Designing a binder against a RecQ-1-like helix-turn-helix domain-containing protein

The most distinctive residue of this site is a tryptophan, the only one in the target, a RecQ-1-like helix-turn-helix domain-containing protein from Flavobacteriia. It borders a greasy patch on a surface that also carries charged residues. The binder is a minibinder of three helices. Every structure and every outcome here is computed by a model; nothing has been measured, so whether any design really binds is unknown.

Target sequence: MSFKILIENCPLDDIAQAKGLTTNDLIKEMEQIVFSGTKLNLGYWVDEILDEDQQEELQDYFLQSDSDDIETASAAFDGDYEEEELRLYRIKFISEVAN

Starting binder: MSEEESFEEEFRRELLEDVREYAEEIFSNFEEKIEEKRKEGDEEAADILEEFYNELKVEVDELEKLIEGGDINSEVFARLAYLALYIP

In silico complex, binder last:
């Protein structure tokens, strides 16, 4: 209980910094891992930035889309989601739904 | 003054046990996935995962040394959170 709460209270920026990475580099690492066919446990951190309705909307988009390209997704939502939010959700989607 | 083990030393030992438990699960899962990808003939994915698996081994070793020899601080918890990303 206590260690899980302490771990989950650690923002991704702090995780990246501890590894000597930028947040962007950490996201690239996670993308590489899920695109290679394995799963990550990113759900808690995605839940911190996107609510349930937003995640359902994004899930429907990625299930129906011919493309997982972030620029295409951003345009589809008129820029309502930040690039980082879309990349993190896509990692979660690939990990939980596609892989 | 060789006194009783402090609660900080007990906390340190418990934290090391948790790191080792995380590591066992992470390494087992990566080893299985790497084998799966090689059996499927997806050597590129297997190589990517194996390189990362080897990096995770170094990460665990460094974290254990940091816990054993240093203060338990926010860096320790951030590194543990990093490992938690890889527990399915």
């Amino acid at each position: 209980m206590s260690f899980k709460i302490l771990i989950e209270n650690c923002p991704l920026d702090d995780i990246a910094q501890a590894k000597g990475l930028t947040t962007n580099d950490l996201i690239k690492e996670m993308e590489q891992i899920v695109f290679s066919g394995t799963k990550l446990n990113l759900g808690y951190w995605v839940d911190e930035i996107l609510d349930e309705d937003q995640q359902e909307e994004l899930q429907d988009y990625f299930l129906q889309s011919d493309s997982d390209d972030i620029e295409t997704a951003s345009a589809a939502f008129d820029g309502d989601y930040e690039e980082e939010e879309l990349r993190l959700y896509r990692i979660k989607f690939i990990s939980e739904v596609a892989n | 003054m060789s006194e009783e083990e402090s609660f900080e030393e007990e906390f340190r030992r418990e934290l090391l046990e948790d790191v080792r438990e995380y590591a066992e699960e992470i390494f087992s899962n990566f080893e299985e996935k790497i084998e799966e990808k090689r059996k499927e003939g997806d050597e590129e994915a297997a190589d990517i995962l194996e390189e990362f698996y080897n990096e995770l081994k170094v990460e665990v070793d460094e974290l254990e040394k940091l816990i054993e020899g240093g203060d338990i601080n926010s860096e320790v918890f951030a590194r543990l959170a990093y490992l938690a990303l890889y527990i399915p």

The tryptophan is W45. Around it the target offers apolar side chains such as I15, L26 and M30, with K19 and E29 as charged neighbours and F3 and L6 further along. The binder's helix 3 runs over much of this surface, including L85 beside W45, while helices 1 and 2 cover the flanks. Each trial below makes one change to the current lead, which at first is the starting binder. Try to answer each question before reading on.

1. Trial 1: how does Y to R at position 82 change affinity for the target? It probably leaves it unchanged, so Y82 stays. This helix 3 residue lies against the target's I15, K19 and L26 and hydrogen-bonds to E29. Arginine forms a salt bridge with E29 instead, but its positive charge also sits close to K19. Perhaps the gain and the cost offset each other.

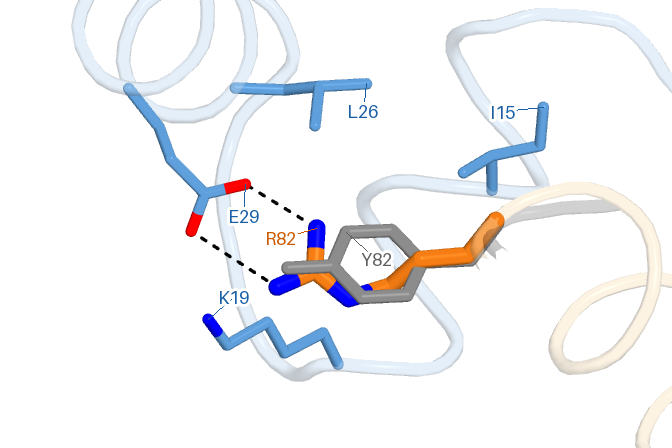
Y82R in the binder, with target residues I15, K19, L26 and E29; the old side chain is gray, the new one orange and the target's residues blue. Here and below, any dashes link polar atoms that lie close in one sampled model; only those that persist from model to model count as bonds in the text.

2. Trial 2: does L to E at position 85 favour or disfavour binding to the target? It disfavours it, and by a large margin in the prediction; L85 stays. Near the end of helix 3, leucine rests against W45, and its backbone bonds to the backbone of N41. Glutamate keeps both contacts, so the contact list alone does not explain the drop. A likely reason is the cost of placing a negative charge among apolar side chains.

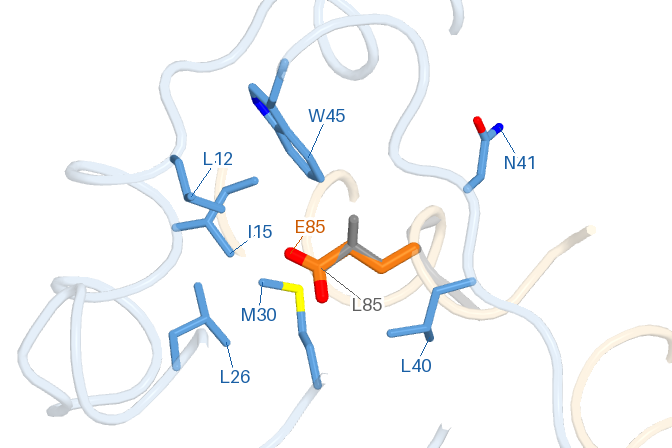
L85E in the binder, with target residues including L26, M30, N41 and W45.

3. Trial 3: in what direction, if any, would L to I at position 49 move binding to the target? In no clear direction, by the model's estimate, and the current lead stands. On helix 2, L49 touches the target's S36 and T38. Isoleucine keeps S36 but loses T38, as does the binder's K33. The two side chains are equally apolar and similar in size, which may be why so little changes.

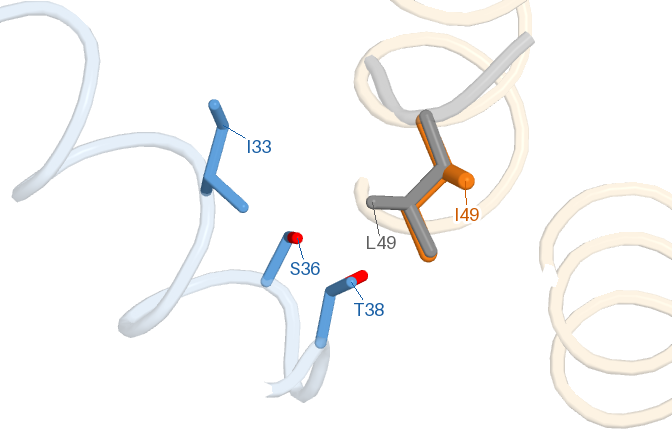
L49I in the binder, with target residues I33, S36 and T38.

4. Trial 4: is L to M at position 85 positive, negative or null for affinity? Null, most likely, so leucine is kept. Methionine still meets W45 and adds contacts with I15, M30 and L42, while the backbone bond to N41 remains. It is another apolar side chain, which plausibly suits the patch as well as leucine does, though the extra contacts bring no predicted gain.

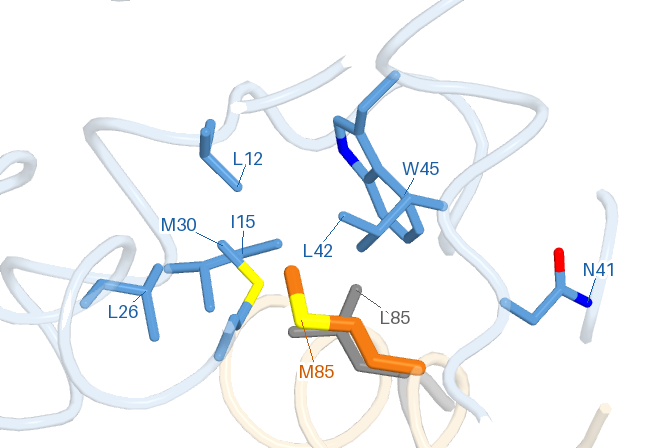
L85M in the binder, with target residues including I15, M30, L42 and W45.

5. Trial 5: how does L to F at position 85 change affinity for the target? It probably leaves it unchanged, and L85 remains in the current lead. The larger aromatic ring reaches L12, I15, L26, M30 and L42 as well as W45, and the bond to N41 persists. Elsewhere, Y22 loses I7, while K33 and L49 lose T38. Those losses may cancel what the ring adds.

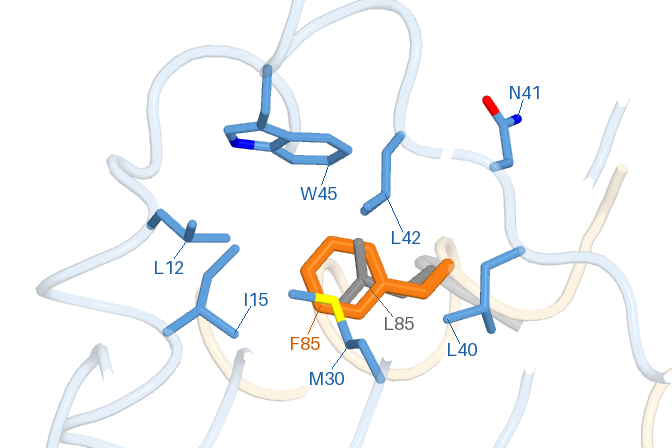
L85F in the binder, with target residues including L12, I15, M30, L42 and W45.

6. Trial 6: does Y to E at position 82 favour or disfavour binding to the target? It does neither, according to the prediction, and tyrosine stays. Glutamate gives up L26 and the hydrogen bond to E29, but gains a salt bridge with K19. That opposite-charge pairing may make up for the lost contacts. Helix 1 also shifts its touches on F3, with F11 and L15 letting go and Y22 taking hold.

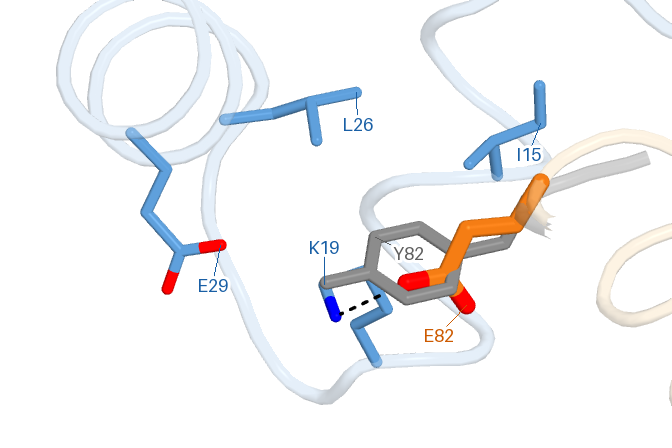
Y82E in the binder, with target residues I15, K19, L26 and E29.

7. Trial 7: in what direction, if any, would E to Q at position 55 move binding to the target? It most likely stays put, so E55 is retained. This helix 2 residue sits near the target's E29, like charge facing like. Glutamine removes the repulsion but makes only a faint contact with E29, and K33 and L49 both lose T38. The repulsion was perhaps too weak to matter much.

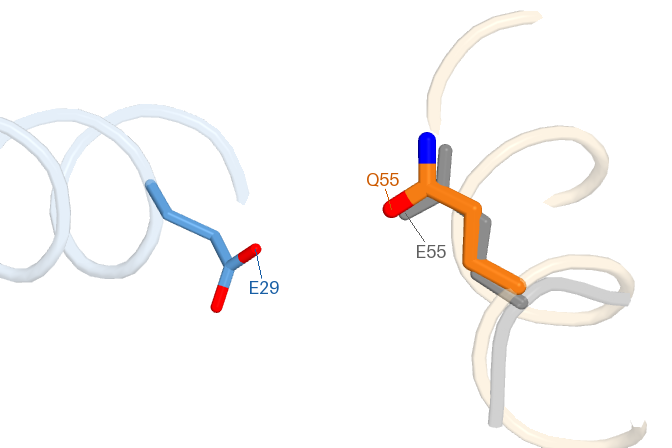
E55Q in the binder, with target residue E29.

8. Trial 8: is E to H at position 14 positive, negative or null for affinity? Null, most likely, and the current lead is unchanged. On helix 1, E14 only grazes the target's F3, and histidine does the same. With so little contact before or after, there is little for the change to act on.

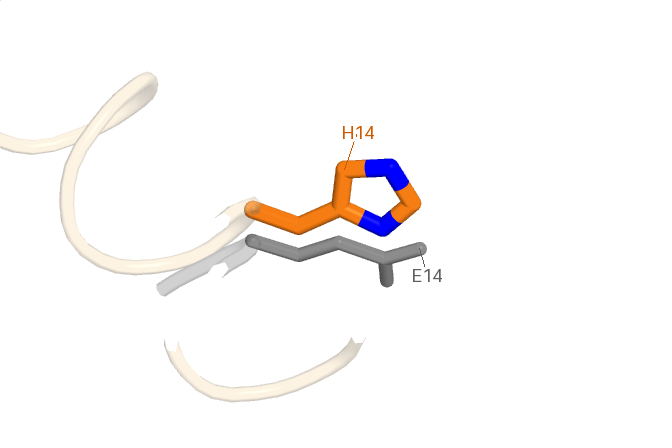
E14H in the binder, where no target residue is close enough to be drawn.

9. Trial 9: how does F to R at position 77 change affinity for the target? It probably raises it, a plain improvement in the prediction, and R77 is carried forward. On helix 3, phenylalanine lay against F3 and L6. Arginine gives up F3 but keeps L6, and its side chain hydrogen-bonds to L6's backbone. That added polar bond may be part of the gain. Nearby, F11 moves from F3 to S2 and L6, and E14 forms a hydrogen bond to S2.

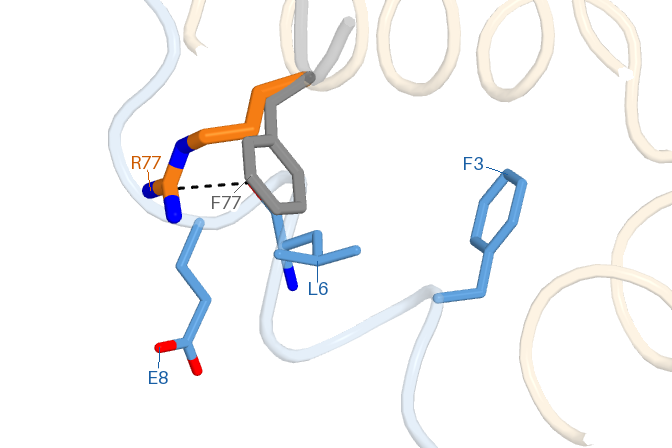
F77R in the binder, with target residues F3, L6 and E8.

10. Trial 10: does K to Q at position 37 favour or disfavour binding to the target? It does neither, as far as the model can tell, so the current lead, now with R77, keeps its lysine. At the far end of helix 1, K37 makes slight contact with S36 and G37. Glutamine's side chain gains a hydrogen bond to the backbone of S36, while K33 loses G37. One modest gain and one modest loss may balance.

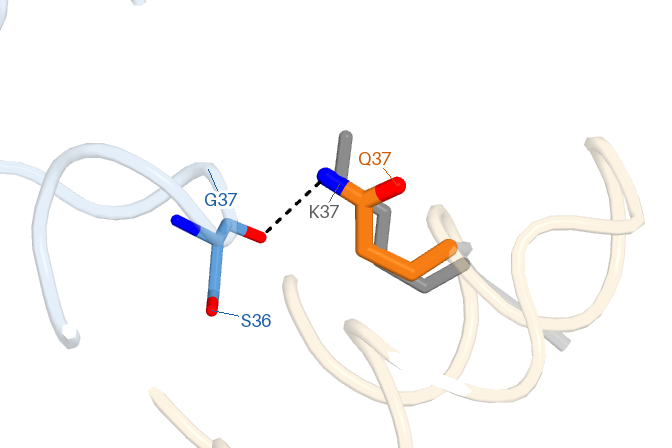
K37Q in the binder, with target residues S36 and G37.

11. Trial 11: in what direction, if any, would N to E at position 29 move binding to the target? No shift is predicted, and N29 stays. On helix 1, asparagine hydrogen-bonds to T38. Glutamate has no steady contact with the target, and D18 also loses its bond to the backbone of S2. Those losses would suggest a weaker design, yet the prediction holds level, and the contacts do not say why.

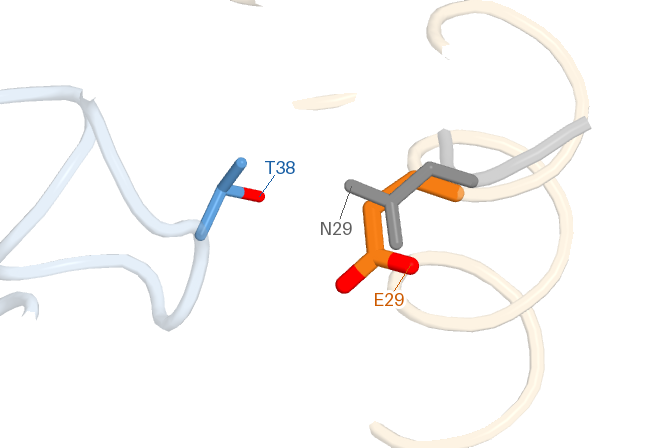
N29E in the binder, with target residue T38.

12. Trial 12: is F to Q at position 11 positive, negative or null for affinity? Null, most likely, so phenylalanine is kept. Near the start of helix 1, F11 now lies against S2 and L6. The polar glutamine only brushes S2, and E14, L15 and D18 lose their contacts with S2 too. The level result hints that this edge contributes little to the predicted binding.

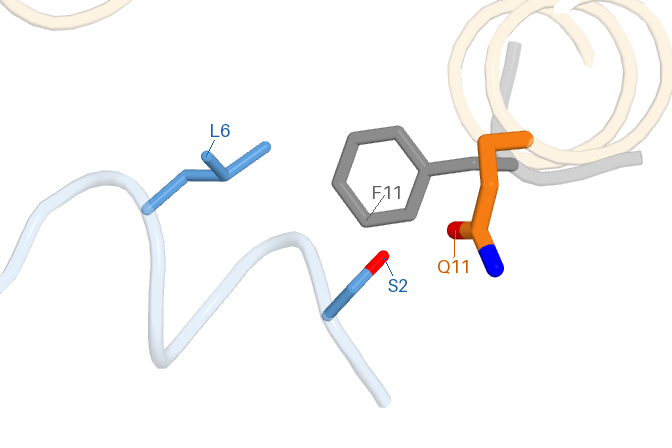
F11Q in the binder, with target residues S2 and L6.

13. Trial 13: how does L to F at position 49 change affinity for the target? It probably leaves it unchanged, and L49 remains. The bigger aromatic ring keeps S36 and T38 and adds I33 and G37, and F30 also comes to touch I33. Against that, K33 loses G37 and A45 loses S36. The wider reach may simply be paid for next door.

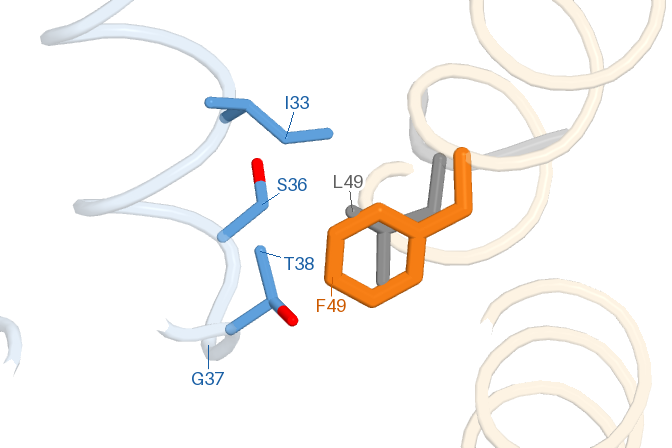
L49F in the binder, with target residues I33, S36, G37 and T38.

14. Trial 14: does F to L at position 11 favour or disfavour binding to the target? Neither, the model suggests, so F11 stays. The smaller leucine loses S2 and L6 and makes only a light touch on M1. E14, L15 and D18 again lose S2. As with glutamine here, losing these contacts carries no visible predicted cost.

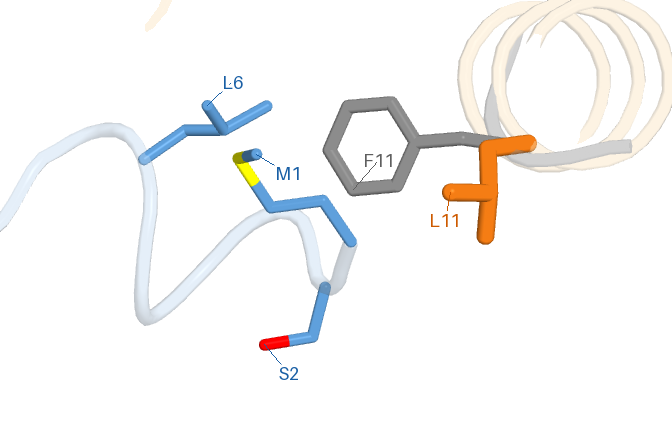
F11L in the binder, with target residues M1, S2 and L6.

15. Trial 15: in what direction, if any, would Y to M at position 82 move binding to the target? It appears to go nowhere in the prediction, and tyrosine is kept. Methionine holds I15 and K19 but loses L26 and the hydrogen bond to E29, and the S2 contacts of helix 1 disappear as well. The remaining apolar contact may be enough to hold the prediction level.

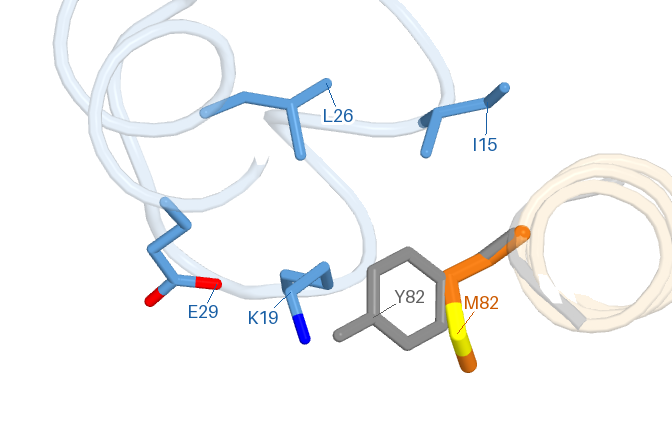
Y82M in the binder, with target residues I15, K19, L26 and E29.

16. Trial 16: is F to Y at position 30 positive, negative or null for affinity? Positive, most likely, by a plain margin, and Y30 joins R77 in the current lead. On helix 1, phenylalanine had no steady contact with the target. Tyrosine, which adds a polar hydroxyl to the ring, settles against T38, and that new contact may help. Further off, A84's backbone hydrogen-bonds to N41, L85 gains L12 and I15, and F52 loses Q32.

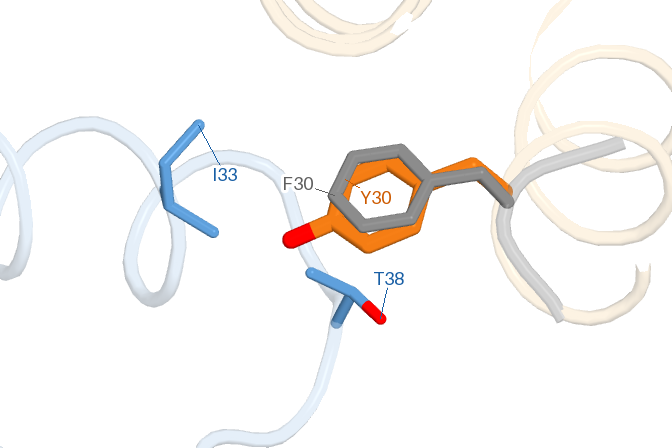
F30Y in the binder, with target residues I33 and T38.

17. Trial 17: how does I to E at position 87 change affinity for the target? It probably leaves it unchanged, so I87 stays. In the loop after helix 3, isoleucine lies against F3. Glutamate swaps that apolar contact for a salt bridge with K4, while F11, E14 and L15 lose S2. The new charge pairing may offset what is lost.

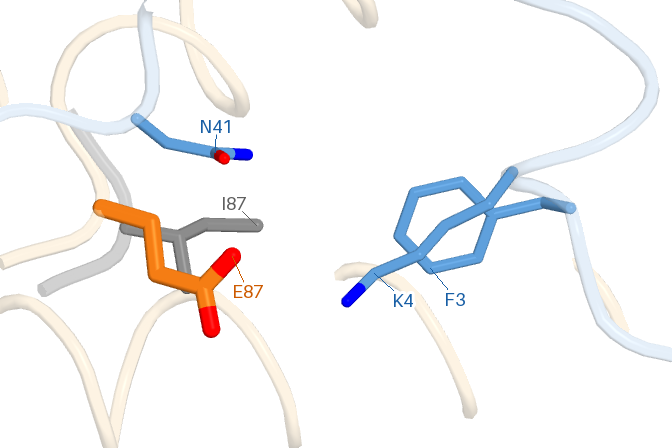
I87E in the binder, with target residues F3, K4 and N41.

18. Trial 18: does L to S at position 85 favour or disfavour binding to the target? It disfavours it, with another large predicted drop, and leucine is kept. In the current lead, L85 meets L12, I15, L26, M30 and W45. Serine, small and polar, retains only W45 and the backbone bond to N41. Losing that apolar contact is the likeliest reason, though N29 and E59 also lose contacts elsewhere.

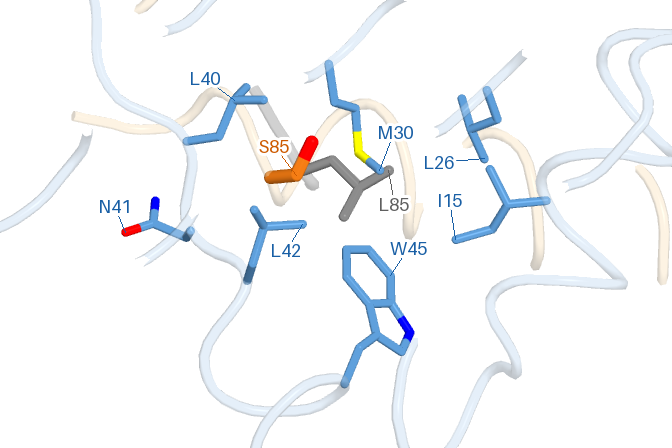
L85S in the binder, with target residues including I15, L26, M30 and W45.

The overall best design is therefore the starting binder with two changes, F77R and F30Y, and it is predicted to bind better than the start.

Final binder: MSEEESFEEEFRRELLEDVREYAEEIFSNYEEKIEEKRKEGDEEAADILEEFYNELKVEVDELEKLIEGGDINSEVRARLAYLALYIP

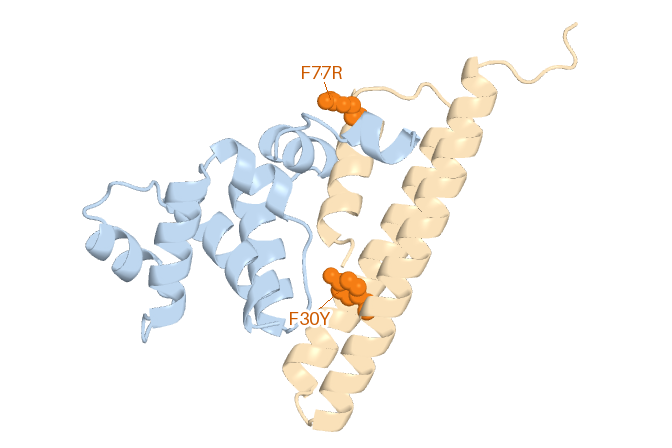
The whole final complex, with the target pale blue, the binder pale orange, and the side chains that differ from the start as orange spheres.

What does this target want from a binder? Above all, the predictions favor an apolar side chain at position 85, facing L12, I15, L26, M30 and W45. Leucine, methionine and phenylalanine rank alike there, while glutamate and serine both rank far worse. The backbone bond to N41 survives in every one of these variants, so it does not make up for the wrong side chain.

Two other positions reward a more polar choice. At 77, arginine beats phenylalanine, probably helped by its bond to the backbone of L6. At 30, tyrosine beats phenylalanine and gains T38. Each rests on one comparison, and contacts shifted elsewhere too, so the reasons remain tentative.

Other positions look forgiving. Position 82, between K19 and E29, accepts tyrosine, arginine, glutamate or methionine with no clear predicted change. Position 49 accepts leucine, isoleucine or phenylalanine, and position 11 accepts phenylalanine, glutamine or leucine. The single changes tried at 14, 29, 37, 55 and 87 are also level. Contacts with S2 come and go in several of these trials without moving the prediction, so they are a poor guide on their own.

The main thing to avoid is a charged or small polar side chain at 85. It is also unwise to count contacts as if each were worth the same: several changes here gain or lose a few with no predicted effect.